# A nanobody against a frog ShKT domain-containing protein

The starting design is a 120-residue nanobody (VHH) that meets its target, a ShKT domain-containing protein from Anura, with all three CDR loops and part of its framework. All structures and binding effects here are computed, not measured.

Target sequence: MRLYRSIGGRPVDIKQENIKKMKTVSFSALSTKNKKIQDIIVNTHNILRSSVDPPATNMLKMHWNKEAAKTAEKWAKLCLQNHSPKEIRVTSKFRCGENLYFSTFKTAWEDVINAFFSEREDFVYGKGGKRPGLEIGHYTQLMWYRTHQIGCYVHKCPQSLYRYSYVCHYCPAGNTGNLKVPYKAGLRCADCRGSCDKGLCSKYSAACESVDKHKCMCKANSCPYQDKFKNCEEFNVDGACAKDKALKYDCPATCLCTNKQIK

Starting nanobody: QVQLQESGGGLVQPGGSLRLSCTASESTSRILFWGWYRQISGKERELVARIRTIGDITDYSDSVKGRFTITRDNTKNTVYLQMNSLKRGDTAVYYCNADLFRGSFVGDIWGQGTQVTVSS

A model of the two together, with the target as the first chain:
């Protein structure tokens, strides 16, 4: 299929994309089925998250998630080159957020993730965008404190000028609240002392001391569940989570995760 | 609408030097790749030198390594190409190019080109 420019334009010769080729990368070398590529994606995210300014007290460490990679794959293969419906980026445990990158040329995954990060120049912690209308959503998803699972896919869409579609799914979804505050500012790992891994929360440990001095049971810092509604905490009164099956189903993070887990 | 404005082309003798400049009309924070391509008459446009903005990593074509140096100055929204030890084979139209990330798309921005002629 030929690609069109604006009204009145002629089809653009797809061979023009070769002018800007990345010399070091074949398309197959970008495949996220490759463990080395998965590690590049995860490590690049974690480096950027650990060095965020101002520092984060509660930034969770990300890990690769095969289900998220599968939802990203399914969307990328449709070559629609817009955001997926929220309903299709769901894993067994989470609803997921999405960052997108569409290019005419092959791009190394480090550069894709750094493109998401580049919106930082338009972001001011506590304020959001420096001016109204600036795009910051790729950055705020990348820095979303409670997101701890990631899966990505890249697909070649031969019928598009933007032939290379990169899709990343972030679980649990970020950007689900105050985008001005994607994480809690303060001393690195202040909310996860003892479970700090190079500036990132890997496990929750700070509250072990107050419960049982003979048995300090440090739960994972991440809540494995996600509430379906923003106001779930308002309904968890007088033991409602134990009594109400619908509340537990609709508000599983509120009901099943401790106040000491990063939700 | 980021625009690129080139300057510094001209006529030079073999062994001589030129410095090309390319100024962006707006902030360069969203530029992922920024650099120079050239078109030798009768040939396809080819990469000369490029900065990958992550880590300011430079990349040069083999034909210019050791002779050309790319640098940038973010305070002036400008990228420079210092061309030393010029050869007749360097005669070409030199184009500034930037890859801009906006709206999830990476879009190409090209300057108008500046002629470099190496002759004696």
């Amino acid at each position: 299929m030929r690609l069109y420019r604006s009204i009145g334009g002629r089809p653009v010769d797809i061979k023009q994309e070769n002018i800007k080729k990345m010399k070091t990368v074949s398309f197959s070398a970008l495949s996220t089925k490759n463990k080395k590529i998965q590690d590049i994606i995860v490590n690049t995210h974690n480096i950027l998250r650990s060095s965020v300014d101002p520092p984060a007290t509660n930034m969770l460490k990300m890990h690769w998630n095969k289900e998220a990679a599968k939802t990203a794959e399914k969307w990328a293969k449709l070559c629609l080159q817009n955001h997926s419906p929220k309903e299709i980026r769901v894993t067994s445990k989470f609803r997921c957020g999405e960052n997108l990158y569409f290019s005419t040329f092959k791009t190394a995954w480090e550069d894709v993730i750094n493109a998401f990060f580049s919106e930082r120049e338009d972001f001011v912690y506590g304020k959001g965008g420096k001016r109204p209308g600036l795009e910051i959503g790729h950055y705020t998803q990348l820095m979303w404190y409670r997101t701890h699972q990631i899966g990505c896919y890249v697909h070649k869409c031969p019928q598009s000028l933007y032939r290379y579609s990169y899709v990343c799914h972030y679980c649990p979804a970020g950007n689900t609240g105050n985008l001005k505050v994607p994480y809690k500012a303060g001393l690195r790992c202040a909310d996860c002392r003892g479970s700090c891994d190079k500036g990132l929360c890997s496990k929750y440990s700070a509250a072990c001391e107050s419960v049982d001095k003979h048995k300090c049971m440090c739960k994972a810092n991440s809540c494995p569940y996600q509430d379906k509604f923003k106001n779930c905490e308002e309904f968890n009164v007088d033991g409602a989570c134990a009594k109400d099956k619908a509340l537990k189903y609709d508000c599983p993070a509120t009901c099943l995760c401790t106040n000491k887990q990063i939700k | 609408q980021v625009q690129l404005q080139e300057s510094g082309g001209g006529l030079v003798q073999p062994g001589g030097s030129l410095r090309l400049s390319c100024t962006a009309s707006e902030s360069t924070s969203r530029i992922l790749f920024w650099g120079w391509y050239r078109q030798i008459s009768g040939k396809e446009r080819e990469l000369v030198a490029r900065i990958r903005t992550i880590g300011d990593i430079t990349d040069y074509s083999d034909s210019v390594k050791g002779r050309f140096t790319i640098t940038r100055d973010n305070t002036k929204n400008t990228v420079y190409l210092q061309m030393n030890s010029l050869k007749r084979g360097d005669t070409a139209v030199y184009y500034c190019n930037a890859d801009l990330f906006r709206g999830s798309f990476v879009g190409d921005i090209w300057g108008q080109g500046t002629q470099v002629t190496v002759s004696s």

Numbering is sequential along each chain, not by an antibody scheme. CDR1 and CDR2 lie against a target helix carrying D111, N114 and A115. CDR3 pairs with the target strand at F102 and sets the binder's F101 among target Y101, A115, F116 and H138. Framework residues cover target I19, while binder D99 and D108 form salt bridges with target K20.

Each candidate adds mutations to the running best, initially the starting design, and is compared with it.

## The CDR1 and CDR3 face

Candidate 1 changes T to S at position 28, L to I at 32 and S to G at 104. It ranks better and becomes the running best. Position 28 makes no lasting contact either way, and binder I32 keeps target A115 while letting go of Y101. Binder G104 retains the backbone hydrogen bonding to target F102 but loses serine's contacts with L100 and H138. These losses do not explain the gain, though they suggest the serine side chain is dispensable.

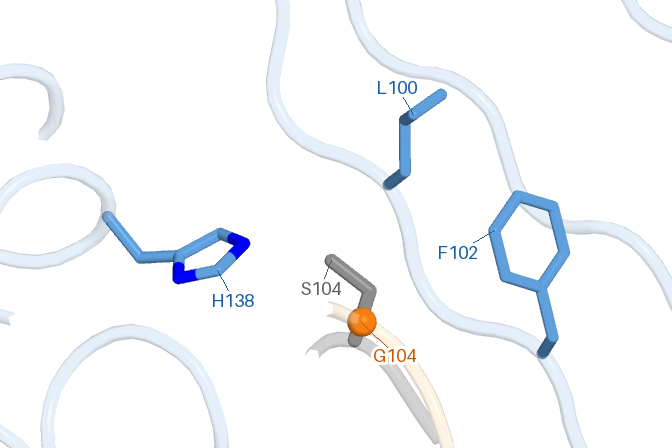
S to G at binder position 104 beside target L100, F102 and H138, with the old side chain gray, the new orange and target residues blue. The close-ups each come from a single predicted structure, whose polar contacts are dashed; some don't hold up in repeat predictions, and the text doesn't count them.

Candidate 2 changes F to I at position 33, R to K at 50 and F to E at 101. It ranks far worse, with no reliable placement on the target. Previously, binder F33 lay against target F105 and D111, and binder R50 against target M22. Binder F101 filled a largely hydrophobic site, where burying glutamate's charge is plausibly costly, although any of the mutations could contribute.

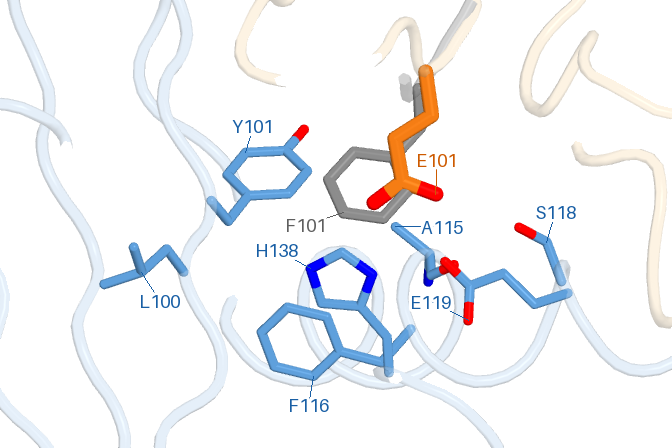
F to E at binder position 101, overlaid on the earlier pose, among target Y101, A115, F116 and H138.

Candidate 3 changes F to P at position 33 and D to N at 99. The predicted effect is strongly negative. The binder repositions, and its P33 fails to replace the ring's contacts with target F105 and D111. Binder N99 sits more firmly against target F105 than aspartate did, but carries no charge to complement nearby K20. Proline may also distort CDR1.

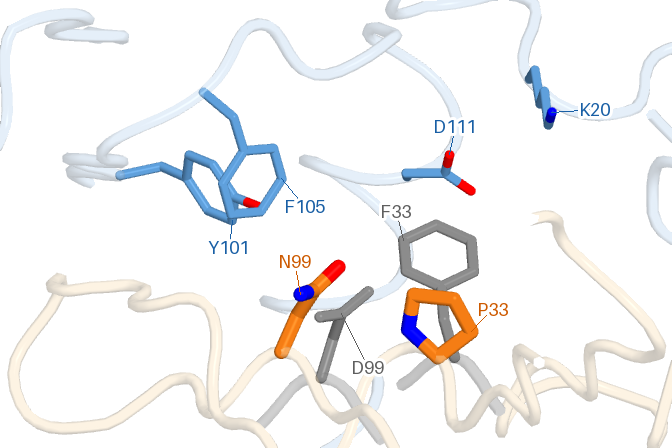
F to P at binder position 33 and D to N at 99, near target K20, F105 and D111.

## Along the target helix

Candidate 4 changes I to Y at position 32 and I to T at 54. It underperforms badly in silico, and its docking is too uncertain to read. In the running best, binder I32 rests on target A115, and binder I54 on target N114, F117 and S118. Tyrosine may be too bulky for the first site, or threonine too small and polar for the second.

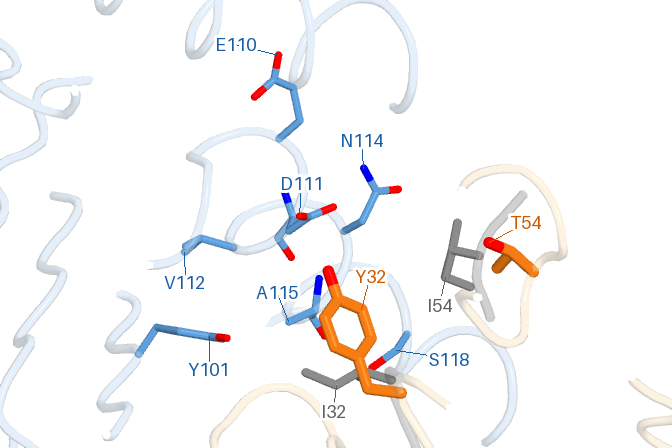
I to Y at binder position 32 and I to T at 54, overlaid on the earlier pose, near target N114, A115 and S118.

Candidate 5 changes R to Y at position 30, F to L at 33 and F to L at 105. The modelled interaction gets much weaker, and no dependable pose emerges. Tyrosine cannot reproduce binder R30's salt bridge to target D122. The leucines offer less flat surface than the rings they replace, one against target F105 and D111, the other against target F102 and Y162. These effects cannot be separated here.

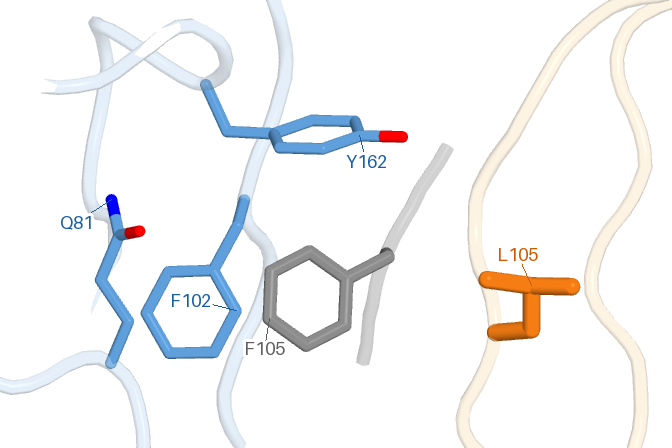
F to L at binder position 105, overlaid on the earlier pose, beside target Q81, F102 and Y162.

Candidate 6 changes I to L at position 54, I to S at 57 and G to L at 107. It outperforms the running best in silico and replaces it. Binder L54 keeps target N114 but trades F117 and S118 for E110 and D111, further along the helix. Position 57 stays clear of the target, and binder L107 just grazes target Y162. Binder R30 and F33 also pick up target S118 and T107, respectively. A snugger fit is plausible, but no single mutation can take the credit.

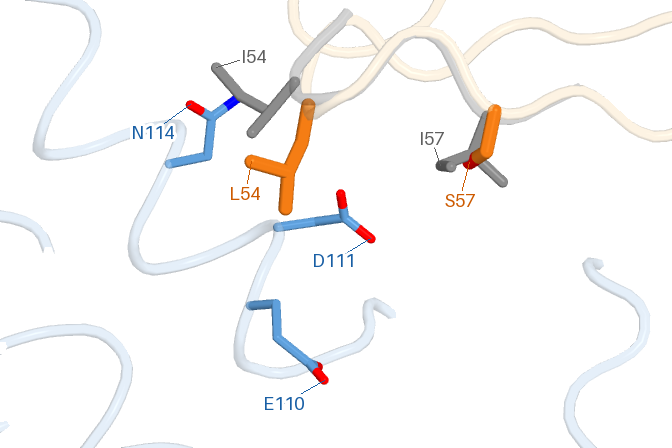
I to L at binder position 54 and I to S at 57, with the old binder overlaid on the new pose, near target E110, D111 and N114.

Candidate 7 changes I to L at position 32, T to N at 53 and S to T at 57. It ranks worse. Either residue at 32 now reaches target Y101 and A115, and neither at 57 engages the target. The likelier costs are binder T53's hydrogen bond to target N114, which asparagine does not reproduce, and binder F33's lost contact with target T107.

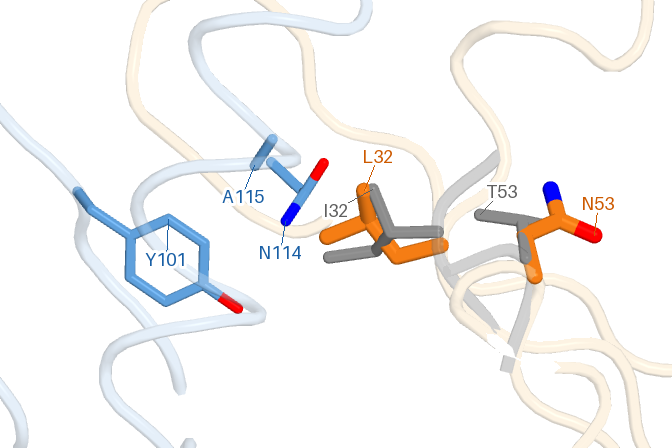
I to L at binder position 32 and T to N at 53, beside target Y101, N114 and A115.

## The salt bridges and their neighbours

Candidate 8 changes D to W at position 59 and D to Y at 99. The predicted effect is negative. Binder W59 gives up a faint contact with target K23. Binder Y99 still lies against target F105 but cannot form the salt bridge to K20. As the binder moves, its Y37, N97 and D108 also lose that lysine, which probably outweighs a new salt bridge from binder R30 to target E135.

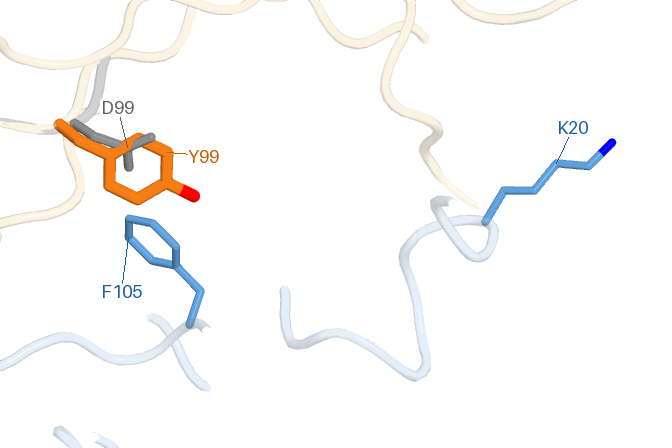
D to Y at binder position 99, beside target K20 and F105.

Candidate 9 changes R to S at position 30, T to S at 53 and D to L at 108. The modelled interaction gets weaker. Binder S30 loses arginine's hold on target S118, E119, D122 and E135, while binder S53 drops the hydrogen bond to target N114. Binder L108 nestles against target Q16, K20 and F105 in an altered pose, but without a salt bridge. The new contacts apparently do not repay the lost polar ones.

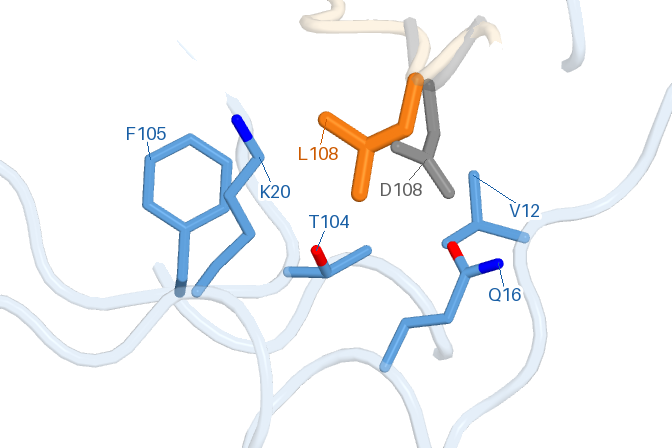
D to L at binder position 108, among target Q16, K20 and F105.

Candidate 10 changes S to Y at position 29, F to Y at 33 and R to K at 52. It underperforms in silico. Binder K52 preserves the salt bridge to target D111, but binder Y29 leaves target E121. With the binder displaced, its Y33 only brushes target K21, abandoning F105, T107 and D111. The added hydroxyl may not fit where phenylalanine did.

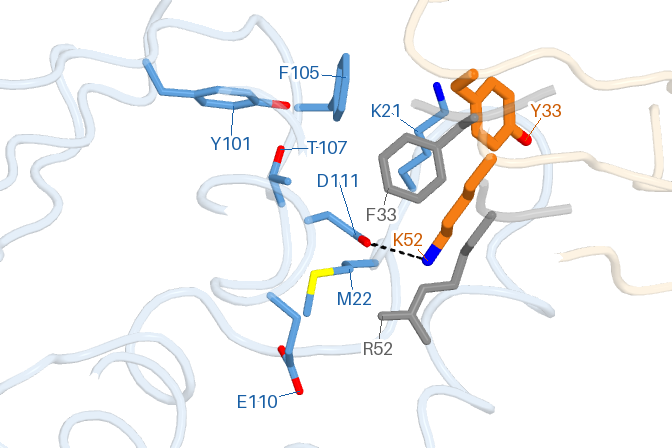
F to Y at binder position 33 and R to K at 52, near target K21, F105, T107 and D111.

Candidate 11 changes F to M at position 33, R to A at 52 and G to H at 104. It ranks worse. Binder M33 and A52 only skim target D111, so the ring's contacts and the salt bridge are gone. Binder H104 keeps the backbone pairing with target F102, touches L100 and hydrogen-bonds to H83 and H138. Whatever histidine contributes, it does not rescue this combination.

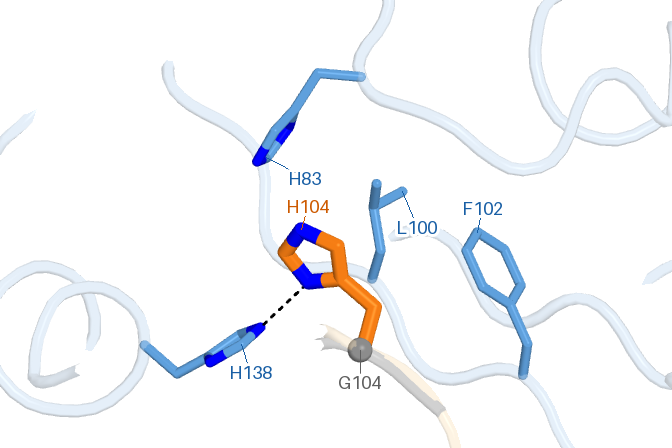
G to H at binder position 104, among target H83, L100, F102 and H138.

## The CDR3 tip and the CDR2 turn

Candidate 12 changes F to M at position 101 and G to Y at 103. The predicted effect is negative. Binder M101 keeps target Y101 and A115 but no longer reaches F116 or H138, suggesting that it underfills the site. Binder Y103 retains the backbone hydrogen bond to target E135 and also leans against that residue. The binder settles differently, so the cause may extend beyond these positions.

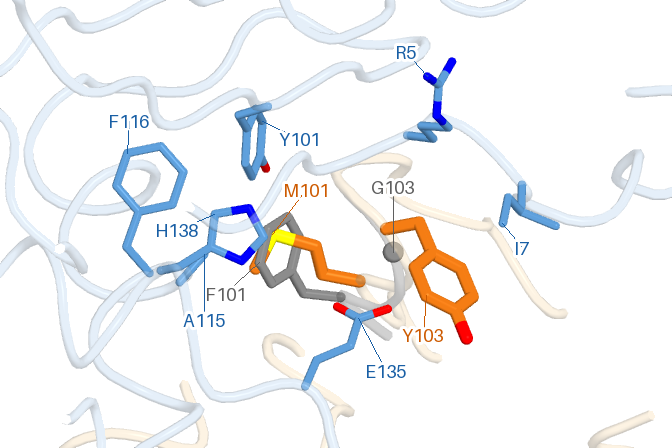
F to M at binder position 101 and G to Y at 103, near target Y101, F116, E135 and H138.

Candidate 13 changes R to K at position 52 and L to V at 54. It ranks about the same, so the running best stands. Binder K52 maintains the salt bridge to target D111, and the shorter V54 keeps only target N114. Binder R30 loses its hydrogen bond to the backbone of target E135. Keeping a positive charge at 52 and a hydrophobe at 54 seems sufficient here.

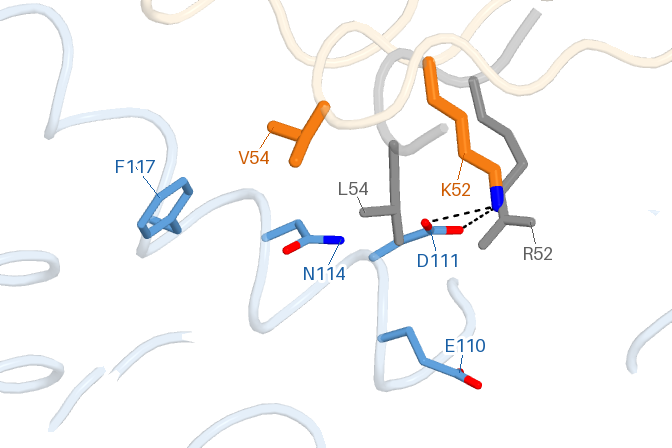
R to K at binder position 52 and L to V at 54, beside target E110, D111 and N114.

Candidate 14 changes G to D at position 55 and D to G at 56. The modelled interaction gets stronger, and both mutations are kept. Neither position holds the target before or after. Elsewhere, binder R30 gains a salt bridge to target E119, while binder F33 loses target T107. Moving the glycine may reshape the CDR2 turn, but local contacts do not explain the result.

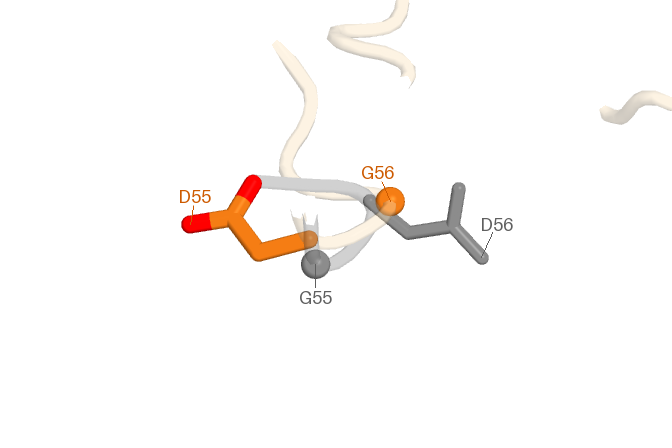
G to D at binder position 55 and D to G at 56, with no target residue close enough to draw.

## The whole interface

Candidate 14 is the best design overall, carrying the mutations of candidates 1, 6 and 14. It ranks far better than the start, and its predicted interface is confident.

Final nanobody: QVQLQESGGGLVQPGGSLRLSCTASESSSRIIFWGWYRQISGKERELVARIRTLDGSTDYSDSVKGRFTITRDNTKNTVYLQMNSLKRGDTAVYYCNADLFRGGFVLDIWGQGTQVTVSS

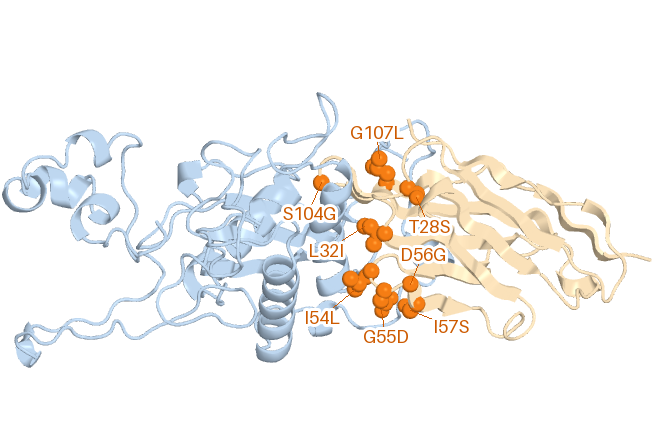
The final complex, with the target pale blue, the binder pale orange and side chains that differ from the start as orange spheres.

Because mutations come in groups, preferences at single positions are inferences. The predictions favor an aromatic core: binder F33 against target F105, binder F101 in the site around target Y101 and F116, and binder F105 against target F102 and Y162. Binder G104 and V106 pair their backbones with target F102, and position 104 needs no side chain to do so.

Around that core, they favor complementary charges: arginine at binder position 30 for target E119, D122 and E135, arginine or lysine at 52 for target D111, and aspartates at 99 and 108 for target K20. Aliphatic side chains suit binder positions 32 and 54 against the helix, with threonine retained at 53.

The predictions argue against exchanging these charges for neutral bulk, burying a charge at binder position 101 or replacing the binder's interface phenylalanines. Every candidate that alters binder F33 ranks worse, even the one with tyrosine.